Mutating a minibinder against a Thalassospira isomerase

The target was 5-carboxymethyl-2-hydroxymuconate isomerase from Thalassospira, and the binder was a 65-residue miniprotein with two helices.

Target sequence: MPQLEIEYSAQLPIKDELSKLAVDLHYVIAREADADLDSFKTRITPLENVVIGDGDAKNAMVHLDIRLLSGRINAVKFATGEAALAALIDRLEWLVGDYQVQFTVEVHDLDRENYFKHITEGPRAS

Starting design: SEREREREELIENLEAVIEFFIRRVREEIEKGRERGRPPSMKRLRGIREAYSGFYLSLLRKLEAL

The site on the target was mostly helical. It ran from Ile73, in a loop, through Asn74, Ala75, Val76, Phe78 and Ala79, then on past Glu82 and Ala86 to Asp90 and Glu93, with Arg31 and Glu32 alongside. All structures and outcomes here came from computer predictions of the binding interface, and none was measured. Each trial was compared with the parent, meaning the best design up to that point.

Trial 1. F20L brought a large predicted loss. In the binder's first helix, Phe20 had rested against the target's Ala75, Val76 and Ala79, and with leucine there the complex could not be modelled reliably. The smaller side chain may have covered this hydrophobic patch less well in the starting design, though there was no dependable structure to check.

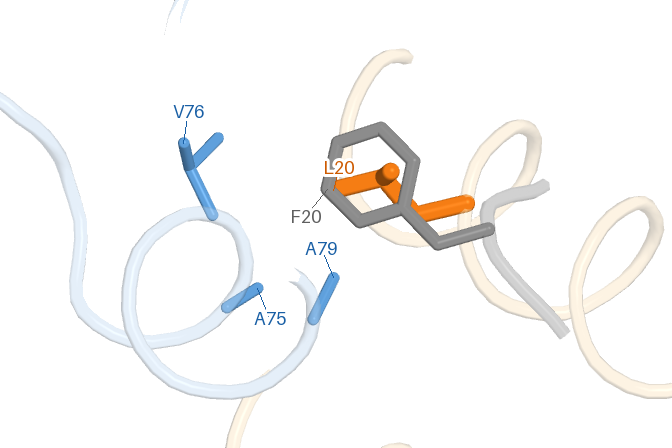
F20L beside the target's Ala75, Val76 and Ala79, with the old side chain in gray, the new one in orange and target residues in blue. In every panel, a dashed line is a polar contact in that particular model; the text counts only contacts that most of the models share.

Trial 2. V17T together with F20L gave a predicted gain. Leu20 sat on the target's Ala75, Val76 and Ala79 as phenylalanine had, while Thr17, like the valine before it, only grazed Ala75. Since F20L alone had lost, threonine evidently made the difference in this pairing, although the contacts did not show how. The double mutant became the parent.

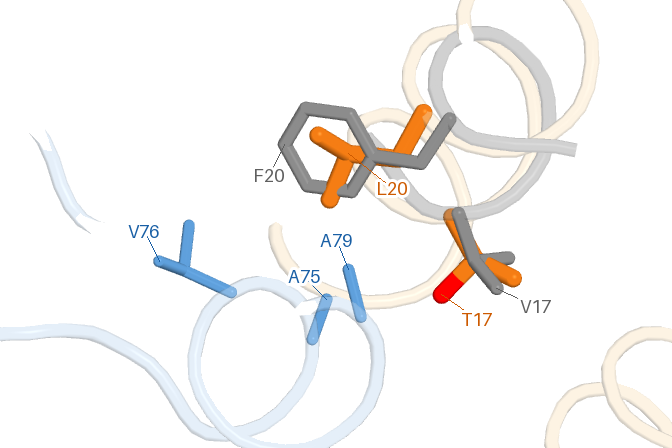
V17T and F20L, shown with the target's Ala75, Val76 and Ala79.

Trial 3. N13P led to a large predicted loss. The binder's Asn13 had lain against the target's Ile73 and Ala75 and hydrogen-bonded to the backbone of Asn74 and Ala75. No trustworthy binding arrangement emerged with proline. Its side chain cannot make those bonds and it tends to disrupt helices, and either could have contributed.

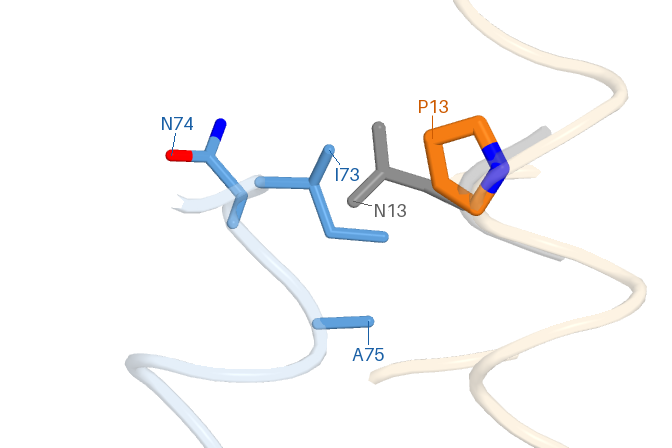
N13P near the target's Ile73, Asn74 and Ala75.

Trial 4. With N13L, the predicted loss was large. Leucine touched the target's Ile73, Asn74 and Ala75, but the backbone hydrogen bonds were gone, and the binder's Glu12 no longer leaned on Ile73. Leucine is close to asparagine in size and comfortable in a helix, so the missing polar group was the likely problem. Covering backbone atoms without offering them a bonding partner is generally costly.

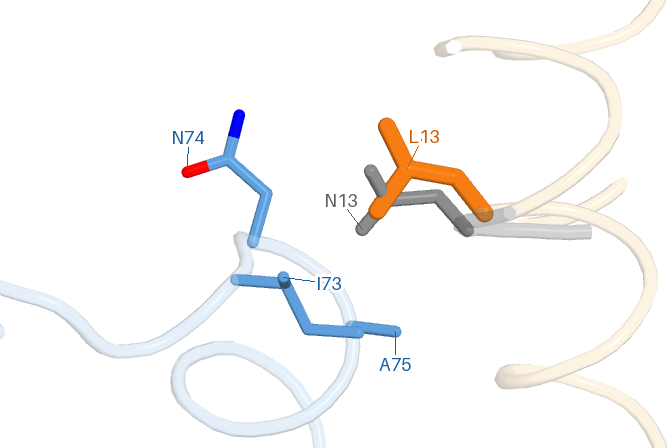
N13L with the target's Ile73, Asn74 and Ala75.

Trial 5. L20F combined with R24K produced a predicted loss. The restored Phe20 covered the same patch as leucine. In the first helix, Arg24 had formed a salt bridge with the target's Glu82; lysine kept it, added one to Glu32 and hydrogen-bonded to the backbone of Ala79. Meanwhile, the binder's Glu27 stopped packing against the target's Arg31, and its Arg43 came away from Ala86. The new polar contacts apparently did not compensate, but the cost could not be divided between the mutations.

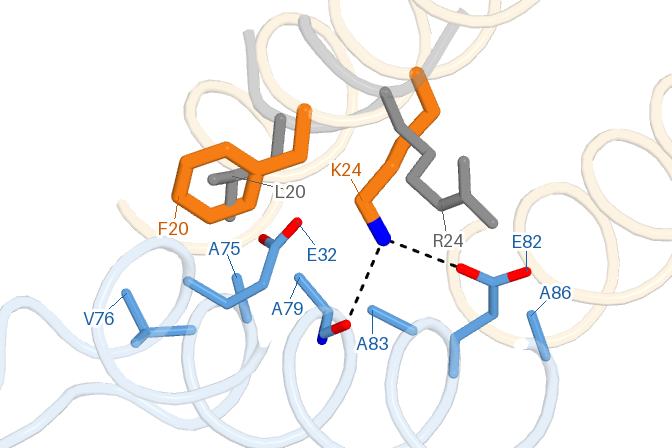
L20F and R24K among target residues including Glu32, Ala75, Val76, Ala79 and Glu82.

Trial 6. N13Q came out as a predicted loss. Glutamine retained the hydrogen bond to the backbone of the target's Ala75 and touched Ile73 and Asn74, but it gave up the bond to Asn74, and the binder's Glu12 lost contact with Ile73. Keeping an amide seemed to make this milder than proline or leucine, yet one extra carbon probably spoiled its placement.

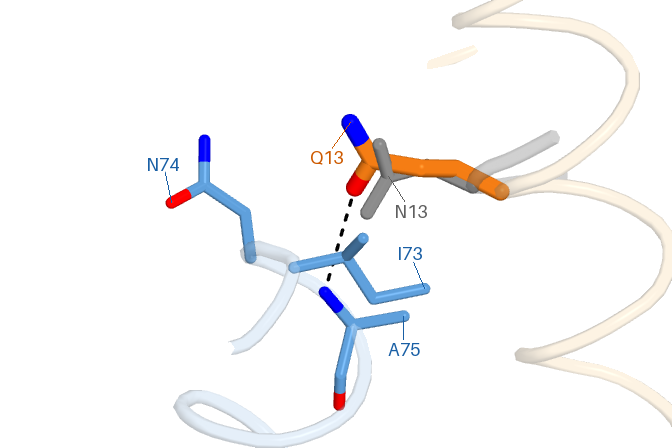
N13Q next to the target's Ile73, Asn74 and Ala75.

Trial 7. E30A and R37E left the prediction essentially unchanged. Position 30 in the binder's first helix and position 37 in its loop had no lasting contact with the target, before or after, which probably explained the indifference to their charges. Neither mutation was kept.

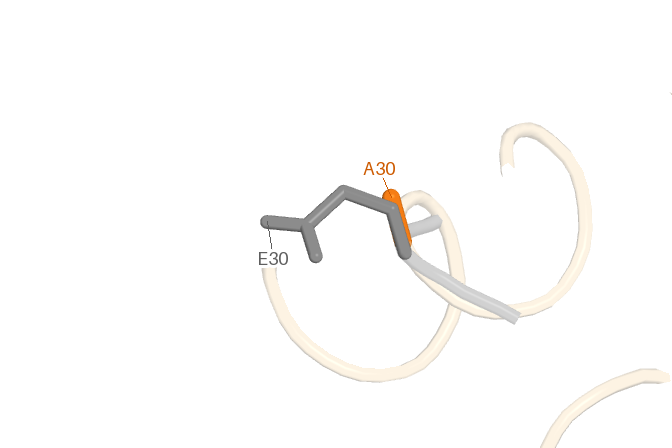
E30A, with no target residue near enough to be drawn.

Trial 8. E27Q delivered a predicted gain. The binder's Glu27 had made a salt bridge with the target's Arg31, but it also sat close to the like charge of Glu32. Glutamine still lay against Arg31 and now hydrogen-bonded to Glu32. Turning a repulsion into a bond appeared to be worth more than the lost salt bridge, a reminder that a neutral amide can suit a spot flanked by opposite charges. This design became the parent.

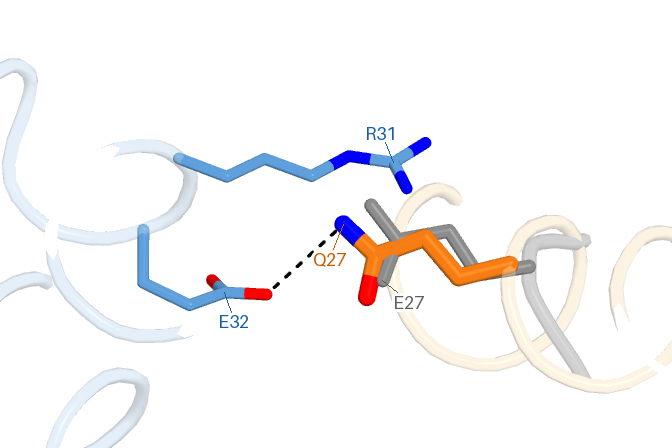
E27Q beside the target's Arg31 and Glu32.

Trial 9. Y51M with F54Y caused a large predicted loss. In the binder's second helix, Tyr51 had covered the target's Phe78, Ala79 and Glu82, while Phe54 met Asn74, Ala75 and Phe78. The variant could not be placed on the target with any certainty. Flexible methionine may have been a poor substitute for a broad, rigid ring, but this trial could not separate the two mutations.

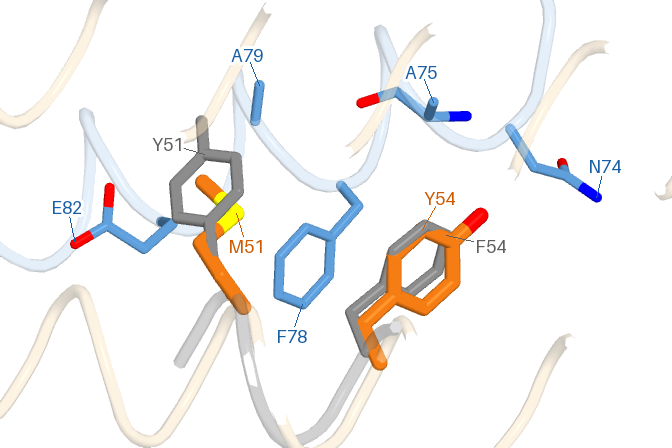
Y51M and F54Y with the target's Asn74, Ala75, Phe78, Ala79 and Glu82.

Trial 10. For R43D plus A50I, the result was a large predicted loss. In the second helix, Arg43 had rested on the target's Ala86 and paired with Asp90, whereas Ala50 only skimmed Phe78 and Glu82. The variant had no credible docked structure. Aspartate could have repelled Asp90, and isoleucine could have crowded the interface; neither was tested alone.

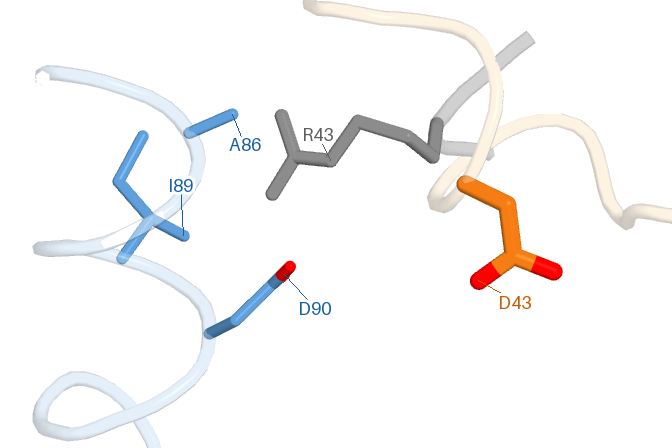
R43D laid onto the earlier design's pose, near the target's Ala86, Ile89 and Asp90.

Trial 11. K42V and F54Y together made little predicted difference. Valine gave up the salt bridge from the binder's Lys42 to the target's Glu93. Tyr54 stayed against Ala75 and Phe78, left Asn74 and hydrogen-bonded to the backbone of Ala75, while the binder's Arg23 gained a bond to the backbone of the target's Glu32. These changes may have cancelled out. Tyrosine's acceptability here cast suspicion on Y51M in trial 9, without proving the case. The parent stayed as it was.

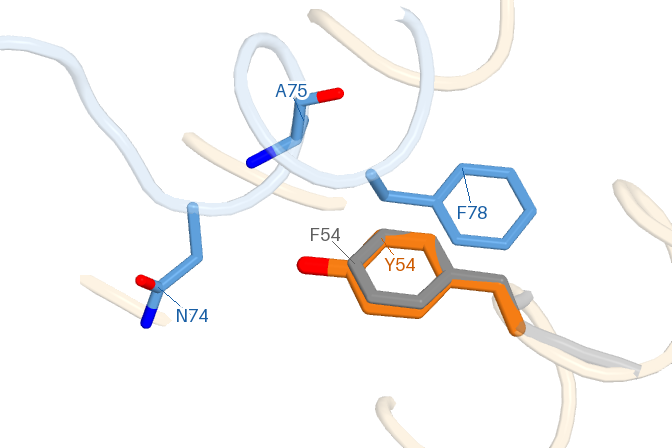
F54Y near the target's Asn74, Ala75 and Phe78.

Trial 12. I47V was about neutral in the prediction. Both side chains, in the second helix, just brushed the target's Glu82, so trimming a carbon probably removed little. The binder's Gln27 stopped packing against the target's Arg31 at no evident cost. The mutation was not carried forward.

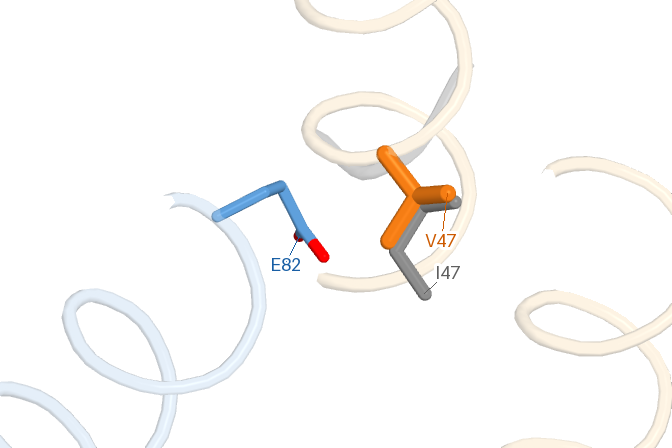
I47V beside the target's Glu82.

Trial 13. N13F paired with R23A resulted in a large predicted loss. Phenylalanine could not reproduce Asn13's hydrogen bonds to the target backbone, and alanine could not make Arg23's salt bridge to the target's Glu32. The modelling found no convincing complex. The outcome matched the other replacements of Asn13, but left the importance of Arg23 unresolved.

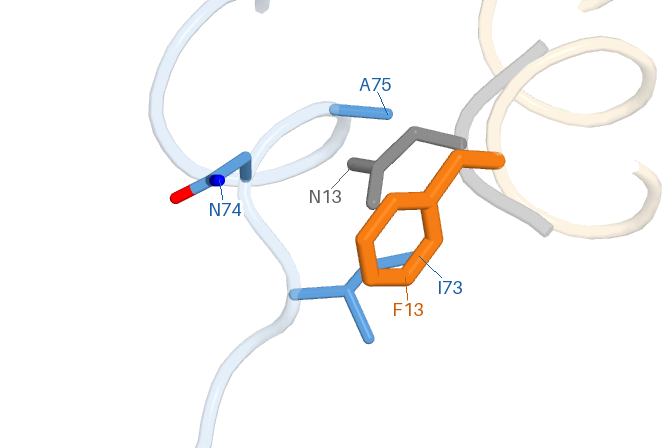
N13F with the target's Ile73, Asn74 and Ala75.

Trial 14. R24K on its own gave a large predicted loss. The binder's Arg24 had both lain against the target's Glu82 and formed a salt bridge with it, and the lysine variant had no reliable placement. Charge alone seemed insufficient, perhaps because arginine's longer reach and flat guanidinium group fitted better. Lysine had found partners in trial 5, in a different sequence context, but that design had also lost.

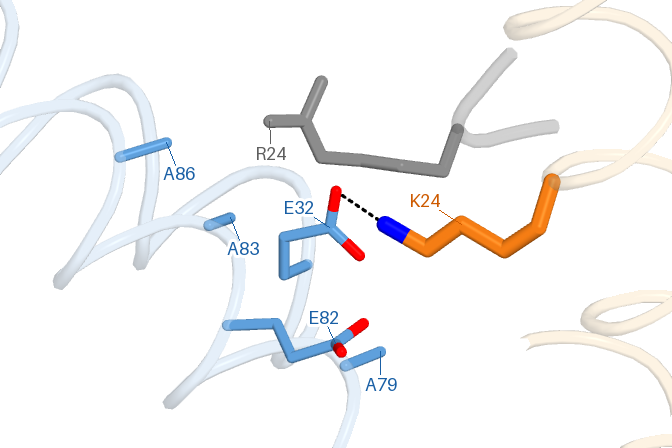
R24K among the target's Glu32, Ala79, Glu82, Ala83 and Ala86.

Trial 15. A16I with I47L showed a large predicted loss. The binder's Ala16 had barely reached the target's Ile73 and Ala75, and isoleucine pressed against both. However, the binder's Glu12 lost its packing on Ile73, and Asn13 lost its packing on Ile73 and Ala75. Leu47 only grazed Glu82, as isoleucine had. Bulk at position 16 plausibly displaced its neighbours, though it was not tried separately.

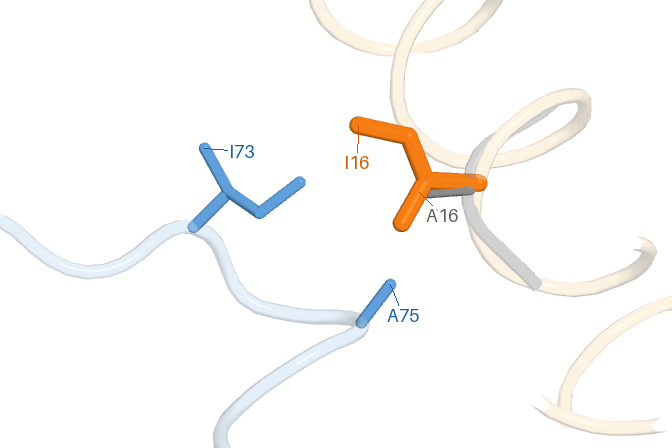
A16I next to the target's Ile73 and Ala75.

Trial 16. K42R and L59K yielded a predicted gain. Arg42 kept the salt bridge that lysine had made with the target's Glu93, and position 59, late in the second helix, had no persistent target contact in either form. Arginine may have paired more favorably, or lysine may have suited an exposed position better than leucine; the contacts did not say. Both went into the new parent.

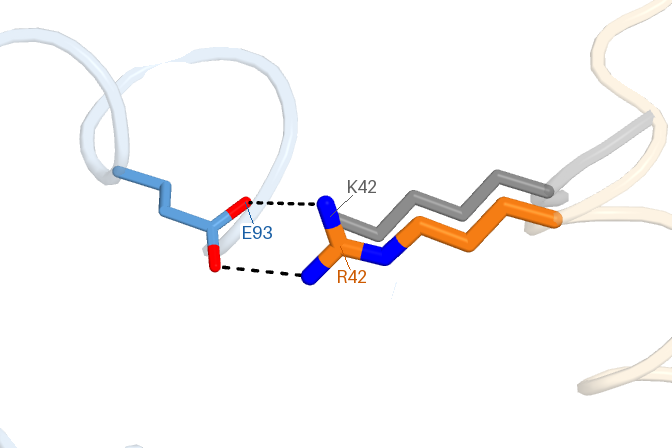
K42R beside the target's Glu93.

Trial 17. I47V, now on this parent, produced no appreciable predicted change. Valine, like isoleucine, made only glancing contact with the target's Glu82, consistent with a peripheral role. Ile47 was retained.

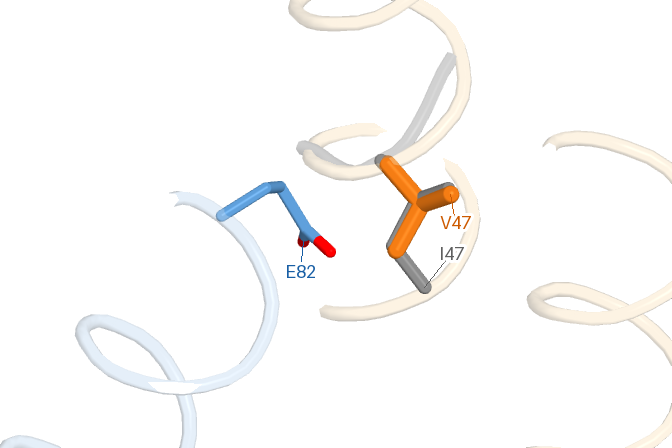
I47V near the target's Glu82.

The best design overall came from trial 16 and carried V17T, F20L, E27Q, K42R and L59K. It represented a large predicted gain over the start, with a confidently modelled interface.

Final design: SEREREREELIENLEATIELFIRRVRQEIEKGRERGRPPSMRRLRGIREAYSGFYLSLKRKLEAL

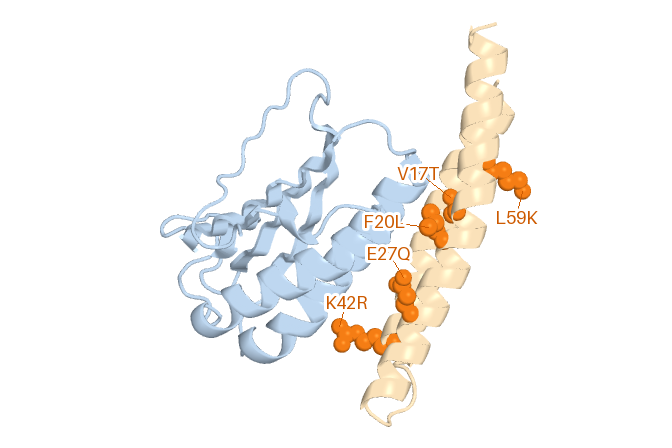
The whole final complex, with the target in pale blue, the binder in pale orange and the side chains that differ from the start as orange spheres.

For this target, the predictions favored a hydrophobic center held by well-placed polar groups. Binder position 13 called for asparagine, bonded to the backbone of the target's Asn74 and Ala75. Leu20 suited the target's Ala75, Val76 and Ala79 when accompanied by Thr17. Aromatic rings at binder positions 51 and 54 covered the target's Phe78, with tyrosine apparently tolerated at 54.

Around that center, the predictions favored binder Arg24 against the target's Glu82 and neutral Gln27 by its Arg31 and Glu32. The best design also met the target's acidic residues with positive charges: Arg23 to Glu32, Lys31 and Arg43 to Asp90, and Arg42 to Glu93, though their individual worth was not established. The mutations to avoid were any tested replacement of Asn13 and lysine at 24. On weaker evidence from paired mutations, the predictions also discouraged added bulk at 16 or 50, an acid at 43 and losing the ring at 51.